Scientist: A tyrosine on one of the target's strands lies among methionines and an isoleucine, with a helix and a charged loop nearby. That is our site on a DUF4288 domain-containing protein from Pseudomonadota, and the binder is an antibody Fv, numbered sequentially along each chain.

The target is: MTWYVASVIMSIRRKDGRQKNIPVYENFILIEEESCEQAISKVKDMAVEEARIASERLTLNDKPAYMFFEGVRKLIKISNPPNIDLDAVPPVSGTELTYSEYLVKNKKQIKKLVQGKSIKLKYID

The starting design is: VH: EVQLVESGGGLVQPGGSLRLSCAASGFTFSDYSMHWVRQAPGKGLEWVASIYPDDGSTSYADSVKGRFTISADTSKNTAYLQMNSLRAEDTAVYYCARSNNLSPERSASEGKAYWGQGTLVTVSS VL: DIQMTQSPSSLSASVGDRVTITCRASQSIFRFLAWYQQKPGSAPSLLIYSASRLQSGVPSRFSGSRSGTDFTLTISSLQPEDFATYYCQQLIDSRRWTFGQGTKVEIK

This is the structural model for those sequences.
């Protein structure tokens, strides 16, 4: 058994198609499975079912909406997994669960990124 | 500043009628669902009814369906709750509440609602 | 309708205690859950939205979490002003609201 973190992409789309922008959620989910392939399969099944159920009642701007499972963007094997009782004891400080890599053009963009300001960047992985 | 001011509460006999008003200000009235939520003495919150003023669509809790009517007058920025065939169990503080703004720029996932201060309805002999 | 089952119905605690309140949805509501605090004679006040986001002005001792359809409100170190009743609310359907039954937090 191996632990993985999955980056799962979900979206919300109005049933009437009248929306300016599409809300997108990236959920980071811990999965324990025998293999990478099994972990992906389990996450897909869970996400599709959640989207189906949520869509029964979901609204956006007080209008009916669907939730969609868009895909698993990343699956990473965890080399330093958390304790088996995740609800009772948090991970130790300094535990790295995953990372992302970007390219930016200059130091000004780094400062904006740290401050949570709007920037354009190249996403590597 | 968003403000919701309820009025029209009072003492009424069983089988009687009462009309509550919710005067709204500080936002574009037609952009948000308006709700009535009641709280009987010593009890929890019970959702009663909602209206979306833009298209006039309404919803009711089973406990009040057929007896209560929610309506809105967009020219007065006011929501109303017409309560007929009142029963002792309808005794409660009635709150007017506005849904959060669900536009893509202000996600429906934000659970921000604004509440009035409430108006007391007492149904007794 | 989506049922919101809140527990416990009441609890007694001392200042400085860690308090945990749970709310279970009868079906997936994704992360669209809010937590409210209500004091006697007042309307409910929003604490947490989207399961884990603090409303502006809410002290950092309040936190929220989600695991599937199970949601938790935690007060890390209870203060005298935190003695109140707490409600969860589903907001996946913004036109038809559902609240939990409430949890009264009392001084021990």
């Amino acid at each position: 058994m191996t632990w993985y973190v999955a980056s799962v992409i979900m979206s919300i789309r109005r049933k009437d198609g009248r929306q300016k922008n599409i809300p997108v959620y990236e959920n980071f989910i811990l999965i324990e499975e025998e293999s990478c392939e099994q972990a992906i399969s389990k996450v897909k099944d869970m996400a599709v079912e959640e989207a189906r159920i949520a869509s029964e009642r979901l609204t956006l701007n007080d209008k009916p909406a669907y939730m969609f499972f868009e895909g698993v963007r990343k699956l990473i094997k965890i080399s330093n997994p958390p304790n088996i009782d995740l609800d009772a004891v948090p991970p130790v400080s300094g535990t790295e669960l995953t990372y992302s890599e970007y390219l930016v053009k200059n130091k000004k963009q780094i400062k904006k990124l740290v401050q949570g300001k709007s920037i354009k960047l190249k996403y590597i992985d | 500043e968003v403000q919701l001011v309820e009025s029209g509460g009072g003492l009424v006999q069983p089988g009687g009628s009462l009309r509550l008003s919710c005067a709204a200000s500080g936002f574009t009235f037609s952009d948000y669902s308006m709700h009535w939520v009641r709280q009987a003495p010593g009890k929890g919150l019970e959702w009663v009814a909602s209206i979306y003023p833009d298209d006039g669509s309404t919803s009711y809790a089973d406990s009040v369906k057929g007896r209560f009517t929610i309506s809105a007058d967009t020219s007065k920025n006011t929501a109303y709750l017409q309560m007929n065939s009142l029963r002792a169990e309808d005794t409660a503080v009635y709150y007017c509440a506005r849904s959060n703004n669900l536009s893509p720029e202000r996600s429906a996932s934000e659970g921000k609602a604004y509440w009035g201060q409430g108006t007391l309805v007492t149904v007794s002999s | 309708d989506i049922q919101m089952t809140q527990s416990p119905s009441s609890l007694s605690a001392s200042v400085g205690d860690r308090v945990t309140i749970t709310c279970r949805a009868s079906q997936s509501i994704f992360r669209f859950l809010a937590w409210y605090q209500q004091k006697p004679g007042s309307a409910p006040s929003l604490l947490i939205y989207s399961a884990s986001r603090l409303q502006s002005g809410v002290p950092s001792r309040f936190s929220g979490s989600r695991s599937g359809t199970d949601f938790t409100l935690t007060i890390s170190s209870l203060q005298p002003e935190d003695f109140a009743t707490y409600y969860c609310q589903q907001l996946i359907d913004s036109r038809r609201w559902t609240f939990g039954q409430g949890t009264k937090v009392e001084i021990k």

How does it sit?

Colleague: Light-chain CDR-L1 covers that tyrosine, Y25, and reaches the target helix at E50 and I53. CDR-L3 runs along target R57 to T59, while the heavy chain meets the loop from L60 to K63. These structures are computed, and every binding outcome is judged from their interfaces, with nothing measured.

Scientist: What happens with heavy-chain S33G and light-chain F32A?

Colleague: Computed binding goes down sharply, and no reliable pose emerges. S33 hydrogen-bonds to target D62, while F32 rests against target I12, Y25 and L58. Glycine drops the hydroxyl and alanine probably leaves a hydrophobic gap, so either could be responsible.

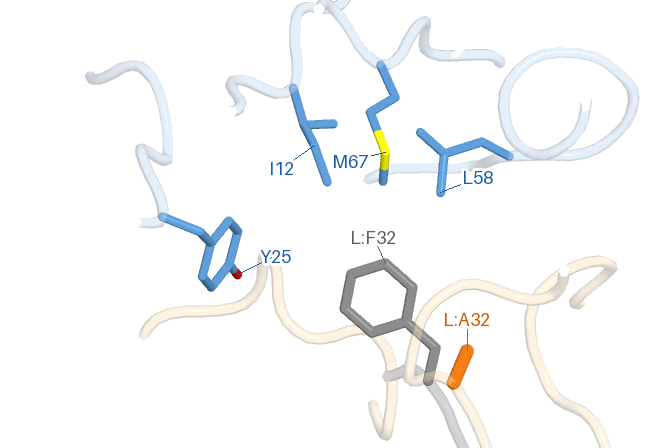
Light-chain F32A beside target I12, Y25, L58 and M67, with the old side chain gray, the new one orange and target residues blue. Throughout, dashed lines are the polar contacts of just the one model drawn; some don't hold up in repeat predictions, and the text doesn't count them.

Scientist: And light-chain S28A with R31S, both in CDR-L1?

Colleague: That variant lowers computed binding. Alanine still touches target E50 and I53 but cannot keep serine's hydrogen bond to E50. The short serine at 31 gives up arginine's contact with target Y25 and its bond to N27.

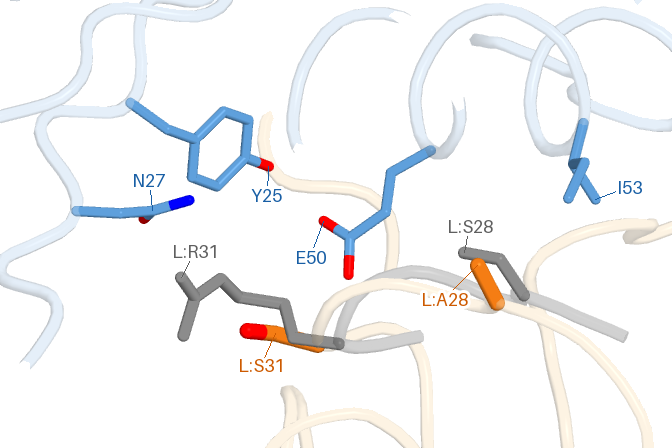
Light-chain S28A and R31S with target Y25, N27, E50 and I53.

Scientist: What about heavy-chain N101D and L102I, in CDR-H3?

Colleague: Computed binding goes up, making this the best design so far. N101 only grazes target N61, whereas aspartate hydrogen-bonds to the backbone of N61 and D62, despite D62's matching charge. Isoleucine keeps leucine's contact with target L60 but loses a backbone bond to N61. Heavy-chain R106 gains a salt bridge to D62, while heavy-chain D55 loses one to K63. Better anchoring on this loop may explain the gain, though neither swap is isolated.

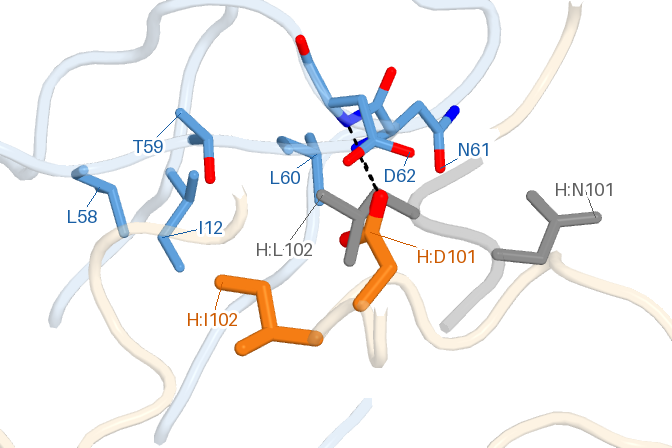
Heavy-chain N101D and L102I, the old binder laid onto the new pose, with target I12 and L58 through D62.

Scientist: With those carried forward, how do heavy-chain Y52R and light-chain Q27Y fare?

Colleague: Down goes computed binding. Y52, in CDR-H2, lies against target D62 and K63, and arginine puts a positive charge beside that lysine. Tyrosine at 27 moves from target I53 to R57, and light-chain D93 loses its salt bridge to R57.

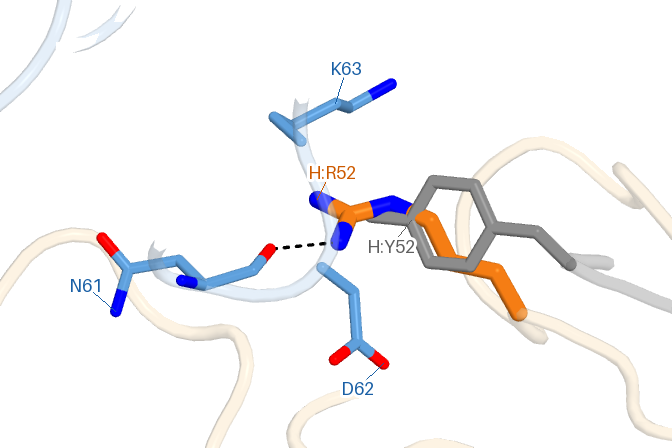
Heavy-chain Y52R near target N61, D62 and K63.

Scientist: Suppose we take light-chain F32Y and R95K?

Colleague: The fall in computed binding is large, and the pose becomes uncertain. Tyrosine adds a hydroxyl that may not suit the greasy patch around target I12 and L58. R95, in CDR-L3, hydrogen-bonds to the target's D62 backbone, which lysine might not reproduce.

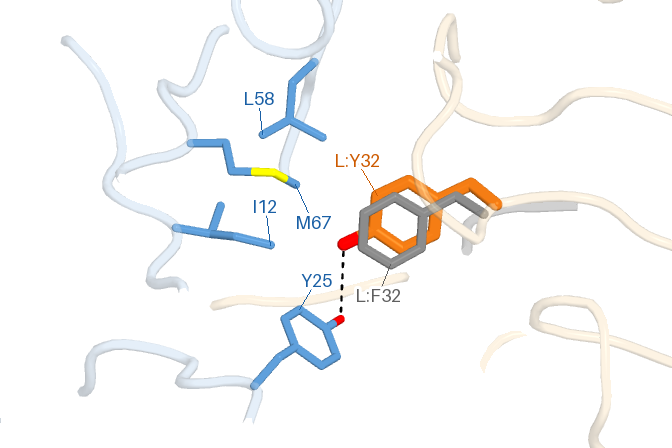
Light-chain F32Y among target I12, Y25, L58 and M67.

Scientist: How about heavy-chain S99K with light-chain S28V?

Colleague: Computed binding drops. Lysine turns the CDR-H3 serine's hydrogen bond with target D62 into a salt bridge, but heavy-chain R106 loses its own bridge there, so the two may compete. Valine touches target E50 and I53 without serine's hydrogen bond.

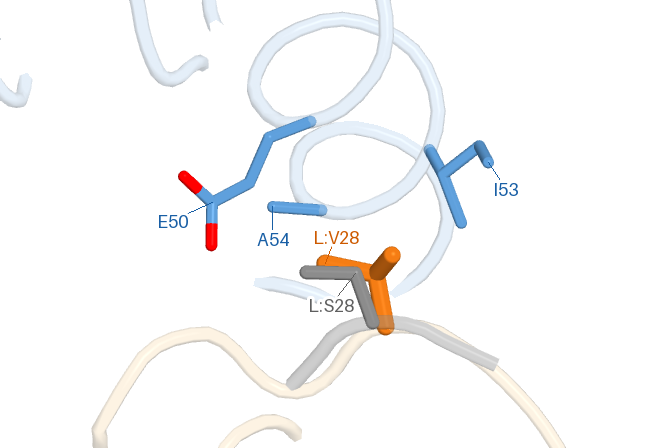
Light-chain S28V against target E50, I53 and A54.

Scientist: What do light-chain F30Y and F32V do?

Colleague: They send computed binding far down, with no trustworthy pose. F30 nestles among target M10, Y25, N27, E50 and M67, where an added hydroxyl might not fit. Valine at 32 is hydrophobic but probably too short to span I12, Y25 and L58.

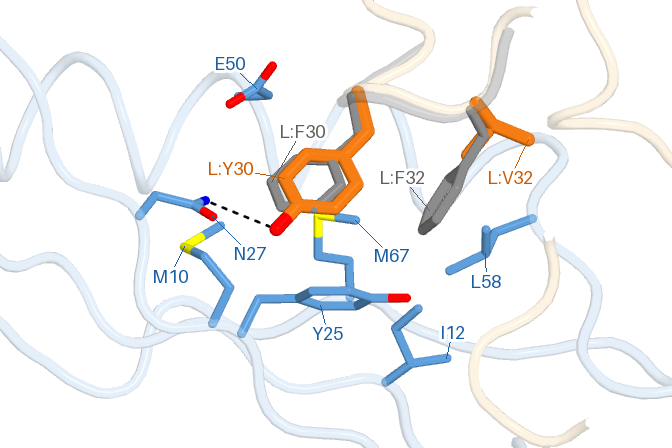
Light-chain F30Y and F32V with target M10, I12, Y25, N27, E50, L58 and M67.

Scientist: And heavy-chain D31F together with light-chain I92W?

Colleague: Computed binding plunges, and the complex cannot be placed confidently. D31, in CDR-H1, only brushes target D62. I92 fits against target A54 and L58 while its backbone bonds to T59. Tryptophan's bulk could disrupt that fit, though D31F may contribute too.

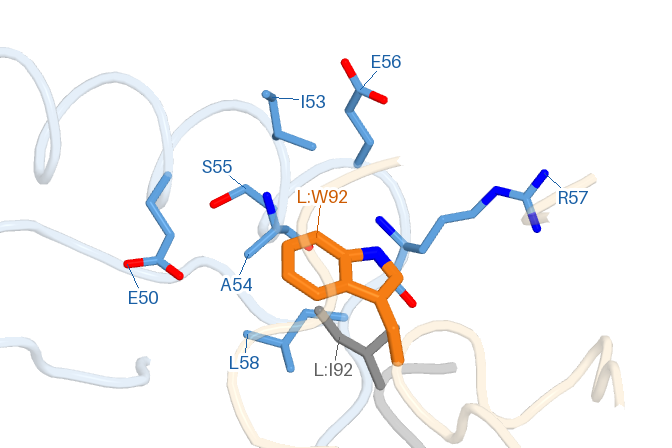
Light-chain I92W, the variant laid onto the earlier pose, with target E50 and I53 through L58.

Scientist: Where do heavy-chain R106S and light-chain S28I take us?

Colleague: To lower computed binding. R106 bonds to the target's N61 backbone and pairs with D62, while serine hardly reaches N61. Isoleucine at 28, like alanine and valine, keeps contact with target E50 and I53 but offers no side-chain hydrogen bond.

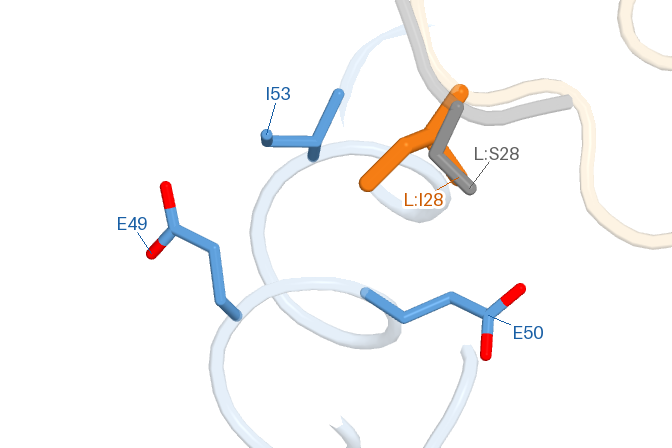
Light-chain S28I next to target E49, E50 and I53.

Scientist: What comes of light-chain F30G and R95L?

Colleague: A steep decline in computed binding, without a dependable pose. Glycine removes the whole ring from the patch around target M10, Y25 and M67, and leucine's side chain cannot hydrogen-bond to the D62 backbone. Either loss could matter.

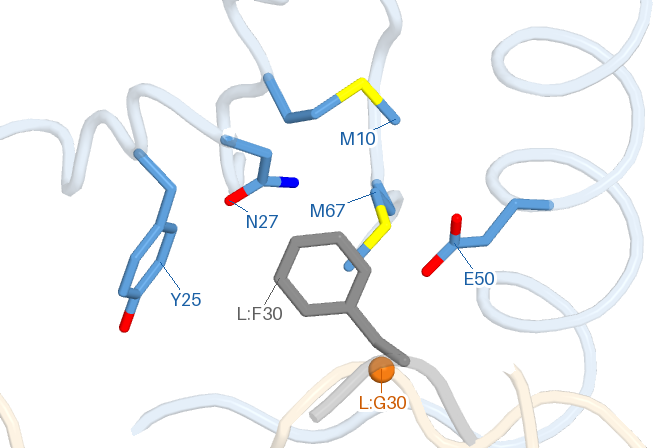
Light-chain F30G with target M10, Y25, N27, E50 and M67.

Scientist: Take heavy-chain Y32F and light-chain R95D.

Colleague: Computed binding goes down heavily, leaving the pose unresolved. Heavy-chain Y32, in CDR-H1, makes only glancing contact with target D62. That casts suspicion on R95D, which replaces a hydrogen-bond donor with a negative charge near that acidic residue.

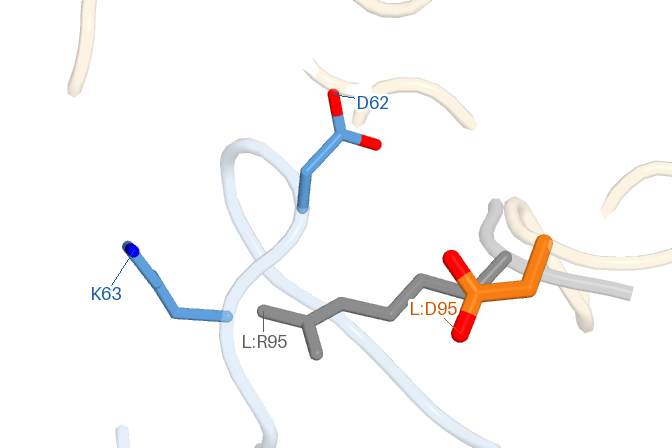
Light-chain R95D near target D62 and K63.

Scientist: How does the variant with light-chain R31N and D93Y do?

Colleague: Its computed binding goes down. Asparagine trades arginine's contact with target Y25 for a hydrogen bond to N27. Tyrosine at 93 still lies against target R57 but cannot form aspartate's salt bridge, and light-chain I92 slips off target L58.

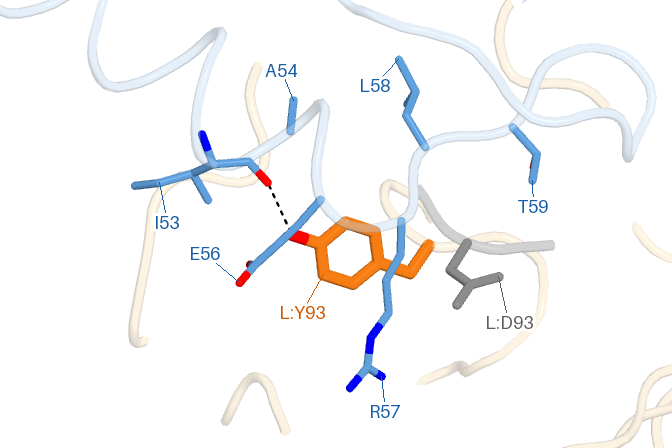
Light-chain D93Y with target I53, A54 and E56 through T59.

Scientist: What about heavy-chain S99L and light-chain R31I?

Colleague: Computed binding rises, so this becomes the best design so far. Isoleucine keeps the Y25 contact that serine and asparagine lose, suggesting that nonpolar packing counts for more than charge at 31. Leucine gives up the bond to target D62 and makes no stable target contact. Heavy-chain D55 and light-chain D1 regain salt bridges to target K63 and R57, while heavy-chain R106 loses its bridge to D62. These mixed changes don't fully explain the gain.

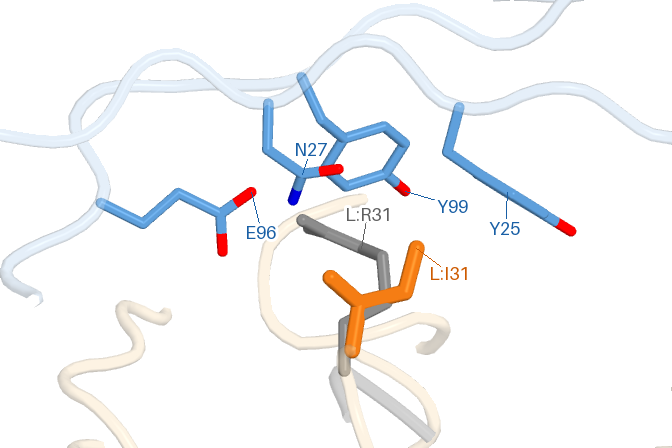
Light-chain R31I with target Y25, N27, E96 and Y99.

Scientist: Keeping both, what happens with heavy-chain Y52N and light-chain R95Y?

Colleague: Computed binding declines. Asparagine only skims target D62, where the ring at 52 packs. Tyrosine at 95 preserves the bond to the D62 backbone and adds contact with target T59 and P64, so arginine isn't essential for that bond. The lost ring at 52 is a plausible cause.

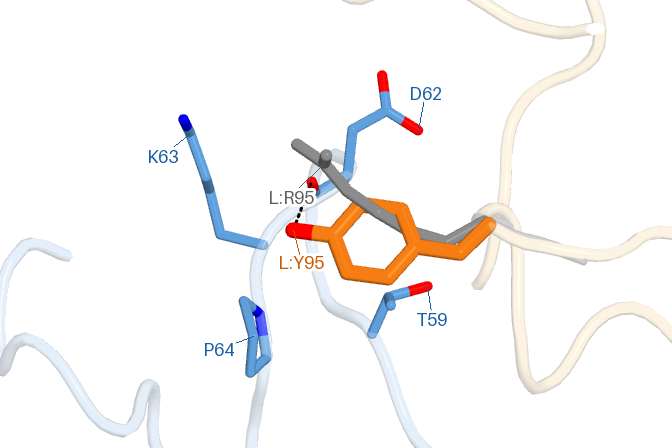
Light-chain R95Y with target T59, D62, K63 and P64.

Scientist: And heavy-chain Y52K with light-chain R96Q?

Colleague: Here computed binding goes down. Lysine replaces the ring's packing with a salt bridge to target D62 and contact with K63. Glutamine, in CDR-L3, exchanges a like-charge encounter with target R57 for a hydrogen bond. Both look favorable, but light-chain D1 loses its bridge to R57 and light-chain R95 its bond to D62, which may outweigh them.

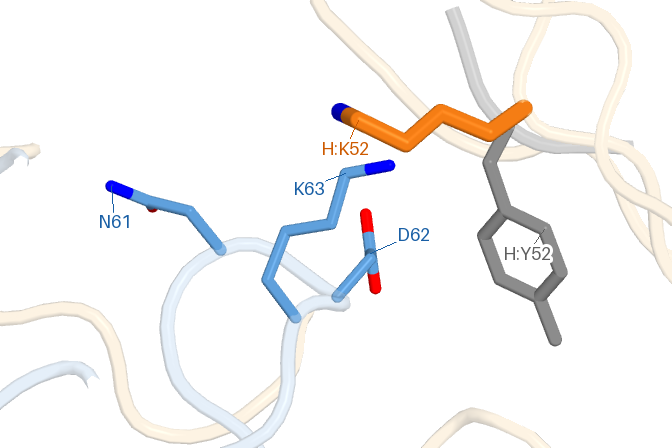
Heavy-chain Y52K beside target N61, D62 and K63.

Scientist: Which design comes out best overall?

Colleague: The one carrying heavy-chain S99L, N101D and I102 in place of L102, plus light-chain R31I. Its computed binding is above the start's, with moderate confidence in the interface.

Its sequence is: VH: EVQLVESGGGLVQPGGSLRLSCAASGFTFSDYSMHWVRQAPGKGLEWVASIYPDDGSTSYADSVKGRFTISADTSKNTAYLQMNSLRAEDTAVYYCARLNDISPERSASEGKAYWGQGTLVTVSS VL: DIQMTQSPSSLSASVGDRVTITCRASQSIFIFLAWYQQKPGSAPSLLIYSASRLQSGVPSRFSGSRSGTDFTLTISSLQPEDFATYYCQQLIDSRRWTFGQGTKVEIK

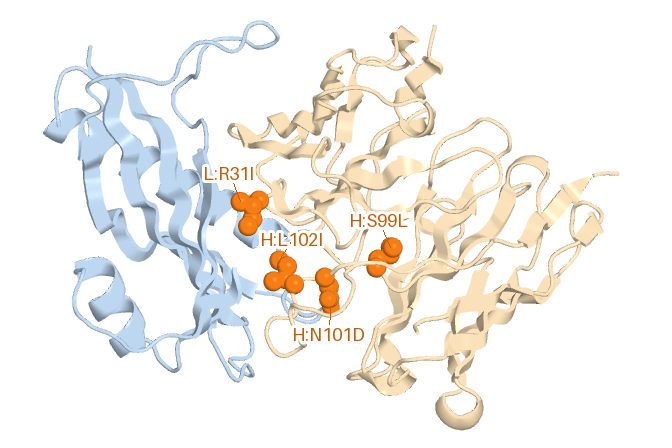
The whole final complex, with the target pale blue, the binder pale orange and side chains that differ from the start as orange spheres.

Scientist: So what does this target want from a binder?

Colleague: Every variant pairs two swaps, so these preferences are inferred. The predictions favor light-chain phenylalanines at 30 and 32 over the hydrophobic patch around target Y25, with isoleucine at 31 alongside. They favor a compact hydrophobic residue at light-chain 92 against A54 and L58, serine at 28 for E50, aspartate at 93 for R57, and a long hydrogen-bond donor such as arginine at 95 for the D62 backbone.

On the heavy chain, they favor tyrosine at 52 against target D62, and CDR-H3 with leucine at 99, aspartate at 101 and isoleucine at 102, the last covering L60. They argue against shrinking or hydroxylating the two phenylalanines, enlarging light-chain 92, making light-chain 28 nonpolar, or adding positive residues at heavy-chain 52 and 99, even when a new salt bridge appears.